Designing a minibinder against a HigA family antidote protein

The starting design was a helical, 94-residue minibinder modelled against the addiction module antidote protein (HigA family) from Candidatus Tokpelaia sp.

Target: MARRIVPNYHPGEVLQARYLFPAGLSAYALARKLHVSPSRIERIIAGRLPVTIDTALRLARFFDMDPHYWLQLQQDFDLSRISISMQTILAEIRPLNYS

Starting design: SKGYIKLTPADKKLIKELKKAAKEFEEEQSSPENALAVDVFNAFVARSEEIIRQKGIKGFTKDQKAFMKKFLRNLADFSPAAARLLKAVEKAVP

Predicted complex (target, then binder):
């Protein structure tokens, strides 16, 4: 029996599981390093706040990585979440030159 | 040594479960679209093992224990390996 594909992560889950936990960093410690409020980081980790361009740049600088990493994760999550809720309306939009 | 402690039998058992779960999870999620999930799971397992080798199971903080259980619970419906590891973690780090 085929296994179900793991859903796209919210970028905050990746931040916590791939970067904070393995580095032994708390959300509070990260916020101080990034010069942002702890609430911003806590809300991102909880999935209640998106990773904005501002946050992606700060994360990328701190972790020495391409900010597109964080922006792509956010886009992939948003597409997976929003596309399901939009299925009916998208079906009502005809592609150009639909025959 | 690199600051590693002498491991108890419980420490060794949980390390064995962590390594087994990493192998099984990678096998379960072998498709290219799951590469991020495998990378994340491997990083989780590697850090968990390192904490045990440095401080023992009792060295997990309250926040680390809570995160480990939440992380595995979120995967348990999609991964038998994560579900089995969750049970082992709940037993070893109540």
């Amino acid at each position: 029996m085929a296994r179900r594909i793991v859903p796209n992560y919210h970028p905050g889950e990746v931040l916590q599981a791939r970067y904070l936990f393995p580095a032994g960093l708390s959300a509070y410690a990260l916020a101080r390093k990034l010069h942002v409020s702890p609430s911003r980081i806590e809300r991102i980790i909880a999935g209640r706040l998106p990773v904005t361009i501002d946050t992606a740049l700060r994360l990328a600088r701190f972790f020495d990585m391409d900010p597109h990493y964080w922006l792509q994760l956010q886009q992939d999550f948003d597409l997976s979440r929003i596309s399901i809720s939009m299925q009916t309306i998208l079906a009502e939009i005809r592609p150009l030159n639909y025959s | 040594s690199k600051g590693y402690i002498k491991l108890t039998p419980a420490d060794k058992k949980l390390i064995k479960e962590l390594k087994k779960a990493a192998k099984e999870f990678e096998e379960e999620q072998s498709s290219p679209e799951n590469a991020l999930a495998v990378d994340v799971f491997n990083a989780f397992v590697a850090r968990s093992e390192e904490i045990i080798r440095q401080k023992g199971i009792k060295g997990f903080t309250k926040d680390q224990k809570a995160f480990m259980k939440k992380f595995l619970r979120n995967l348990a419906d999609f991964s038998p390996a994560a579900a089995r590891l969750l049970k082992a973690v709940e037993k070893a780090v109540p």

The binder lay against the target mainly through its second and third helices. Its Phe44, Arg47, Ile51, Gln64, Phe67 and Met68 surrounded target Phe21, and its Asp39 formed a salt bridge with target Arg18. Binder Leu36, Leu75, Asp77 and Phe78 met the target's N-terminal loop between Arg4 and Tyr9. All structures and binding outcomes here were computational estimates, and none was measured.

1. The first round combined Gln29Val and Leu36Tyr. Binder Gln29, in a loop, had grazed target Arg4, Ile5 and Val6, while Leu36 in helix 2 rested on Tyr9. Computed binding went down sharply. Val29 touched target Val6 and Tyr36 reached Tyr9 and Leu73, but binder Val40 lost target Ala17. The larger ring may have shifted the helix, though neither substitution was tested alone.

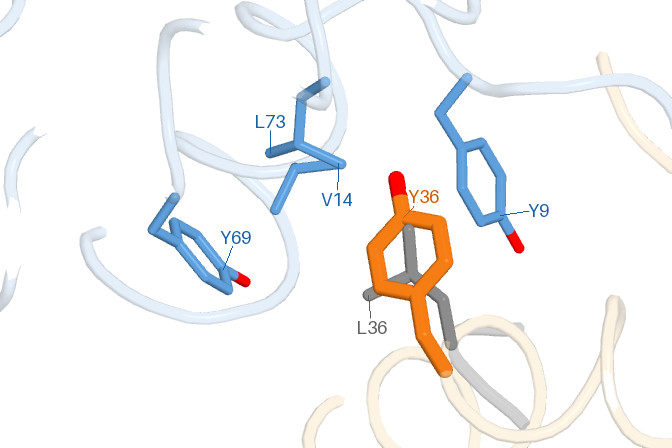
Leu36Tyr is shown with the old side chain gray, the new one orange, and target Tyr9, Val14, Tyr69 and Leu73 blue. Dashes in these pictures mark polar contacts in a single prediction; the text goes by what most predictions agree on, which may be fewer bonds.

2. Next came Arg47Phe in helix 2 and Phe67Trp in helix 3. Arg47 had touched target Phe21 and Pro22 and hydrogen-bonded to the Phe21 backbone, while Phe67 covered target Gln16, Ala17 and Phe21. The variant was a poorer predicted binder. Trp67 additionally reached target Glu13 and Ile45, but Phe47 kept only its packing against Phe21, and binder Leu36, Asp39 and Val40 each lost some packing. Those losses probably outweighed the gains.

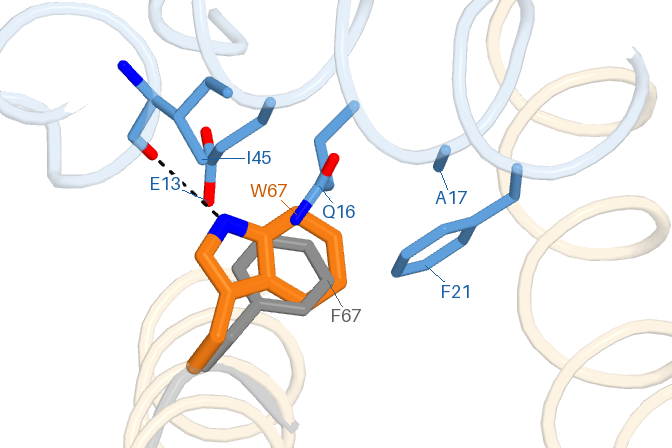
Phe67Trp is shown near target Glu13, Gln16, Ala17, Phe21 and Ile45, with the old binder laid onto the new pose.

3. Val40Ala and Phe67Gln changed a helix 2 valine lying against target Tyr9 and Ala17, and the ring beside target Phe21. Predicted binding was far weaker, and the binder could not be placed reliably. Removing hydrophobic surface from both helices probably undermined the interface.

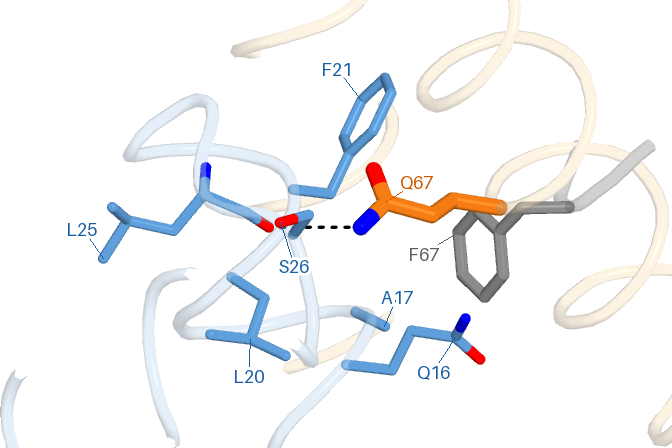
Phe67Gln is shown with target Gln16, Ala17, Leu20, Phe21, Leu25 and Ser26.

4. Lys16Arg altered a helix 1 residue with no lasting target contact. Computed binding was essentially unchanged. Arginine also stayed off the interface and kept the positive charge, which likely explained the result.

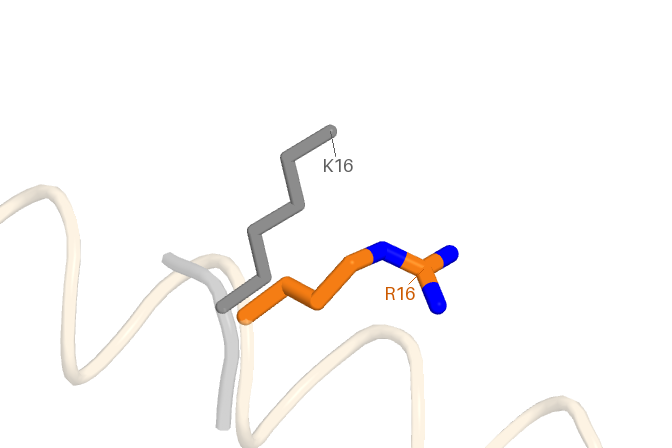
Lys16Arg is shown with no target residue close enough to draw.

5. This round paired Asp77Glu with Pro80Ala. The backbone of loop residue Asp77 had hydrogen-bonded to target Arg4, while Pro80 in helix 4 had no regular partner. Predicted binding stayed about level. Neither new residue engaged the target, and binder Arg47 gained a bond to the target's Pro22 backbone, perhaps offsetting the loss.

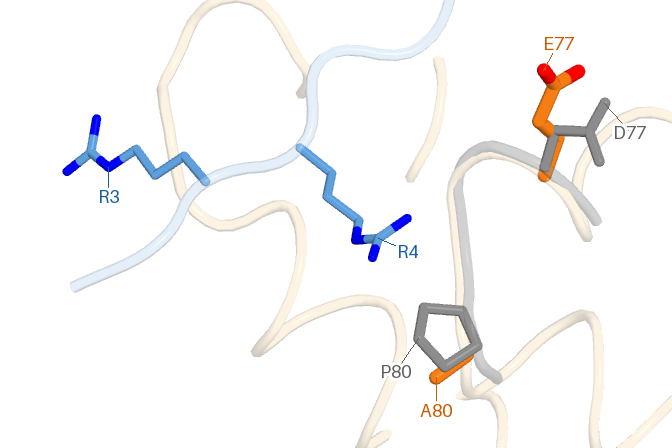
Asp77Glu and Pro80Ala are shown with target Arg3 and Arg4.

6. Phe44Gln and Phe67Asn replaced two rings that met target Phe21 from helices 2 and 3. The result was far inferior by the score, with no dependable bound arrangement. Polar amides were presumably poor substitutes for aromatic packing around that ring.

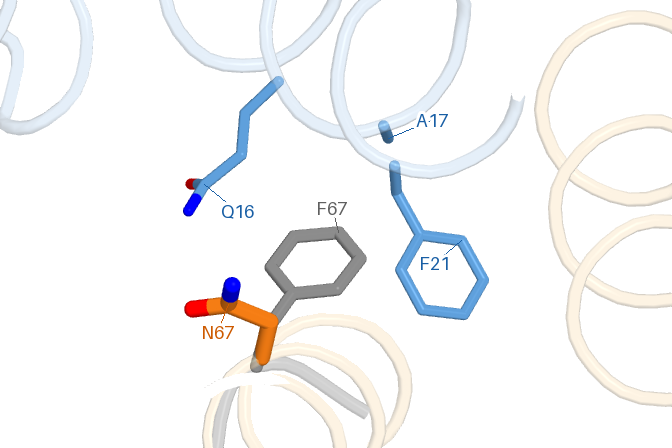
Phe67Asn is shown near target Gln16, Ala17 and Phe21, with the variant laid onto the earlier pose.

7. Met68Tyr changed another helix 3 neighbour of target Phe21. Computed binding fell steeply. Tyr68 still touched Phe21, so the contacts did not explain the drop. A rigid ring may have fitted less comfortably than flexible methionine.

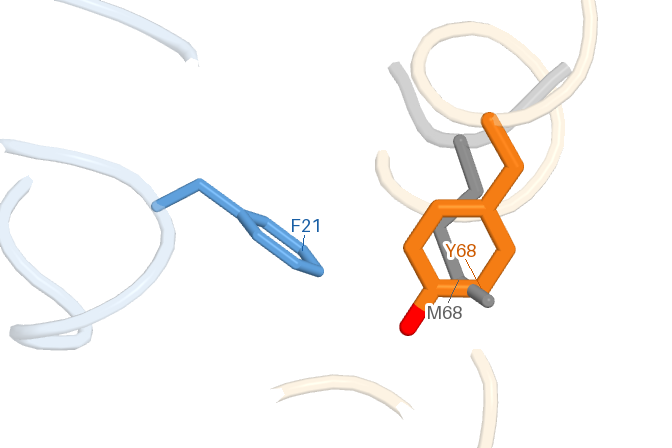
Met68Tyr is shown beside target Phe21.

8. Glu33Val and Asp77Tyr were both loop substitutions. Glu33 had lacked a consistent contact, and Asp77 had its backbone bond to target Arg4. The variant was comparable by the score, so the starting sequence remained the working design. Tyr77 kept that bond and added packing and further hydrogen bonding with Arg4, but such loop contacts may have been too exposed to matter.

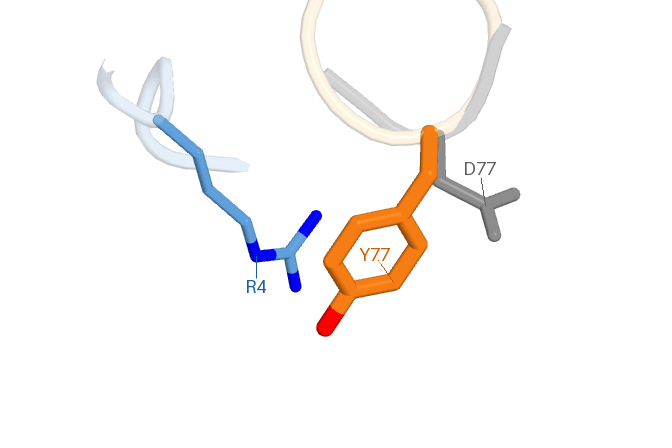
Asp77Tyr is shown beside target Arg4.

9. Gln29Phe and Gln64Asn changed the glutamine skimming target Arg4 to Val6 and the helix 3 glutamine against target Phe21. Computed binding went up, and both substitutions entered the working design. Phe29 lay against target Arg4 and Val6, binder Asn34 gained hydrogen bonds to their backbones, and Asn64 still touched Phe21. The ring may have steadied the two loops together, although this round could not separate the substitutions.

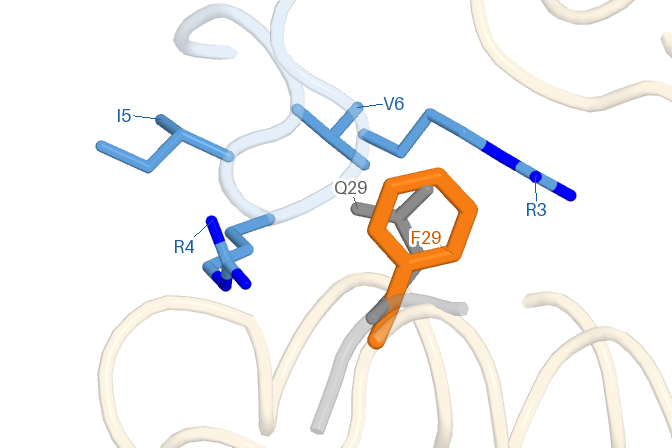
Gln29Phe is shown with target Arg3, Arg4, Ile5 and Val6.

10. Phe44Arg put a charge where the helix 2 ring had met target Phe21. It made a far poorer predicted binder, with no trustworthy placement on the target. In line with round 6, this suggested that position 44 needed a hydrophobic side chain.

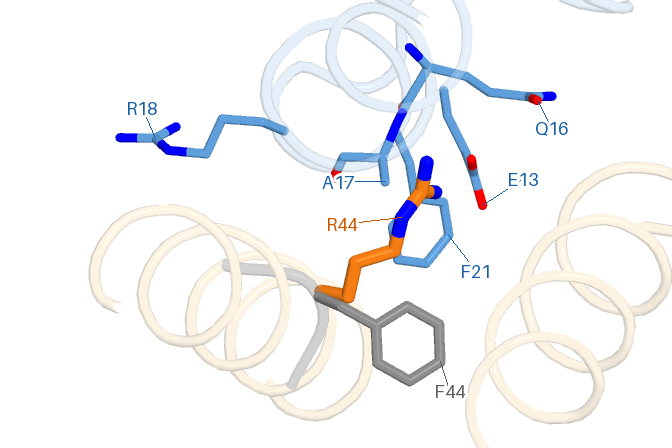
Phe44Arg is shown near target Glu13, Gln16, Ala17, Arg18 and Phe21, with the variant laid onto the earlier pose.

11. Leu75Asn replaced a helix 3 leucine that by then only brushed target Val6 and Tyr9. Predicted binding was stronger, and Asn75 joined the working design. It both packed against and hydrogen-bonded to Tyr9. Binder Phe71 and Phe78 gained packing, while Leu36 and Val40 lost some. A polar partner apparently suited the tyrosine better than a loosely placed leucine.

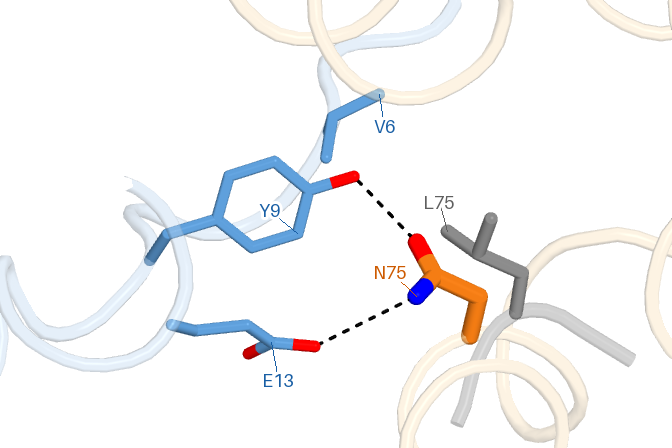
Leu75Asn is shown with target Val6, Tyr9 and Glu13.

12. Arg47Ile came with Lys70Gln in helix 3. The old residues had hydrogen-bonded to the target backbone at Phe21 and Ile45, respectively. Computed binding went far down. Ile47 still touched target Phe21 and Pro22, but Gln70 fell out of contact and both bonds vanished. Losing either could have been responsible.

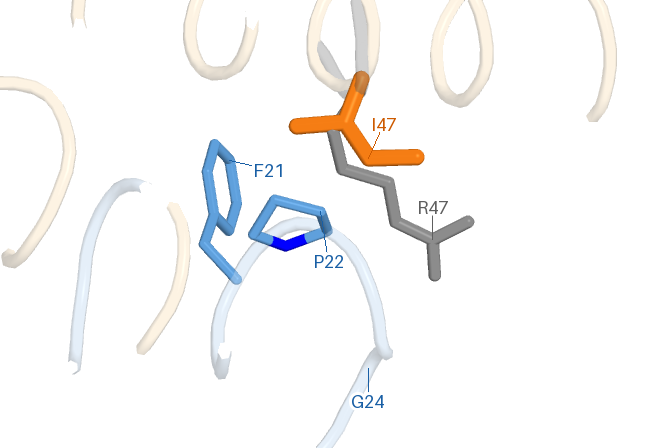
Arg47Ile is shown with target Phe21, Pro22 and Gly24.

13. Ala37Phe and Phe71Val enlarged a helix 2 residue facing target Val6 and Tyr9 and shrank a helix 3 residue covering target Glu13 and Ala17. Predicted binding was much weaker. Phe37 found no new partners, Val71 lost contact, and binder Glu33, Asn34 and Met68 also gave up interactions. Crowding at 37, a gap at 71, or both seemed plausible causes.

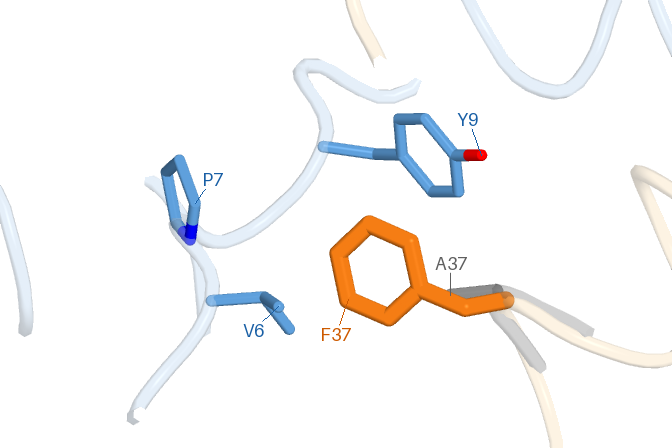
Ala37Phe is shown with target Val6, Pro7 and Tyr9.

14. Phe67Tyr added a hydroxyl to the ring over target Gln16, Ala17 and Phe21. The variant was inferior by the score. Tyr67 kept those neighbours and bonded to the Ala17 backbone, but binder Phe71 and Asn74 lost target Glu13, and Asn75 lost its packing against Tyr9. Accommodating the hydroxyl may have nudged helix 3 aside.

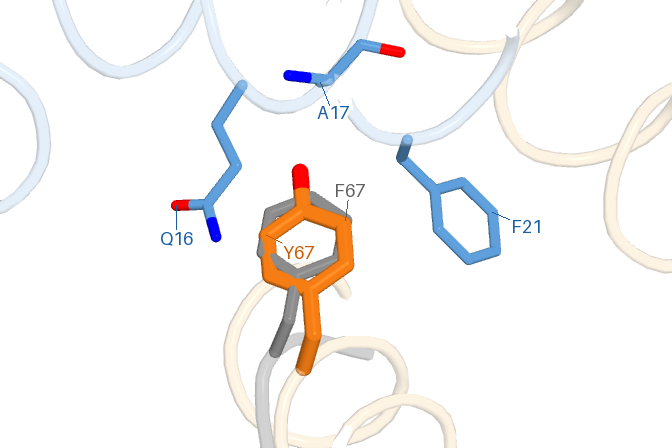
Phe67Tyr is shown with target Gln16, Ala17 and Phe21.

15. Lys12Ala trimmed a helix 1 side chain that had no stable partner on the target. Computed binding hardly moved, presumably because alanine also sat outside the interface, and the substitution was not kept.

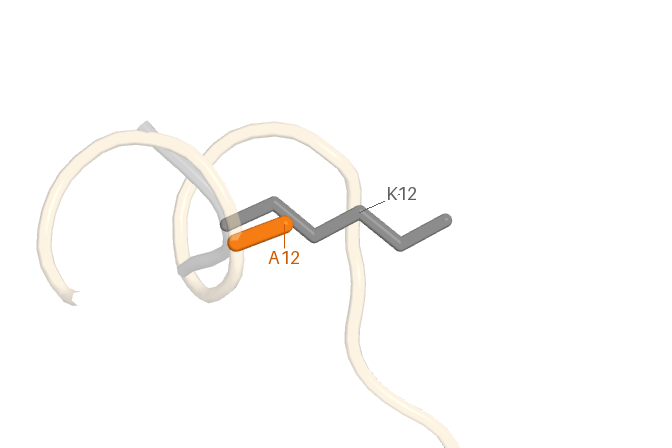
Lys12Ala is shown with no target residue within drawing range.

16. Phe29Gln restored the original residue in place of the ring against target Arg4 and Val6. Predicted binding was weaker, so Phe29 stayed. Gln29 only grazed Val6, binder Asn34 lost its bonds to the target backbone, and Glu33 lost target Ile5. This reversal isolated a contribution from Phe29, probably through both packing and positioning its loop.

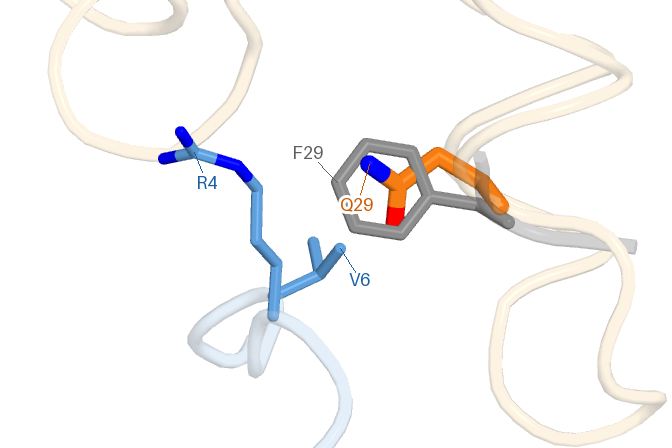
Phe29Gln is shown with target Arg4 and Val6.

The best design overall came from round 11 and carried Gln29Phe, Gln64Asn and Leu75Asn. It was a far better predicted binder than the start, with a confidently modelled interface.

Final design: SKGYIKLTPADKKLIKELKKAAKEFEEEFSSPENALAVDVFNAFVARSEEIIRQKGIKGFTKDNKAFMKKFLRNNADFSPAAARLLKAVEKAVP

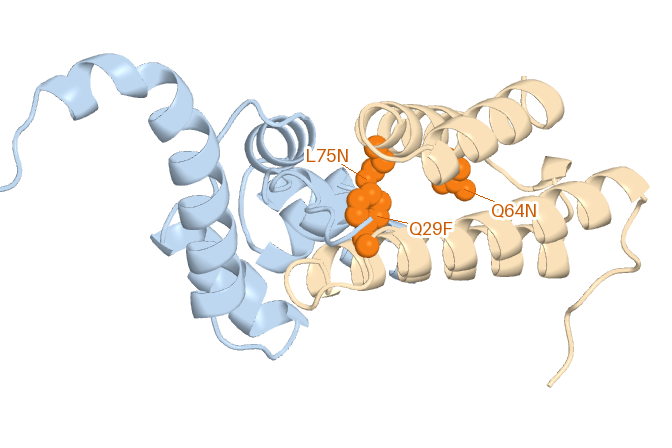
The final complex is shown with the target pale blue, the binder pale orange, and side chains differing from the start as orange spheres.

The predictions favored a largely hydrophobic cradle for target Phe21, including binder Phe44, Phe67 and Met68, with Phe71 nearby on target Ala17. Along the target's N-terminal loop, they favored an aromatic ring at binder position 29 and a small hydrogen-bonding amide at 75. Long, basic residues at 47 and 70 and a small one at 37 looked worth keeping, although these, like Phe71, were changed only in pairs. The separate value of Asn64 remained unknown. The main things to avoid were charge at 44, polar replacements for the central rings, and bulkier aromatics at 67 or 68, even when they offered a new hydrogen bond.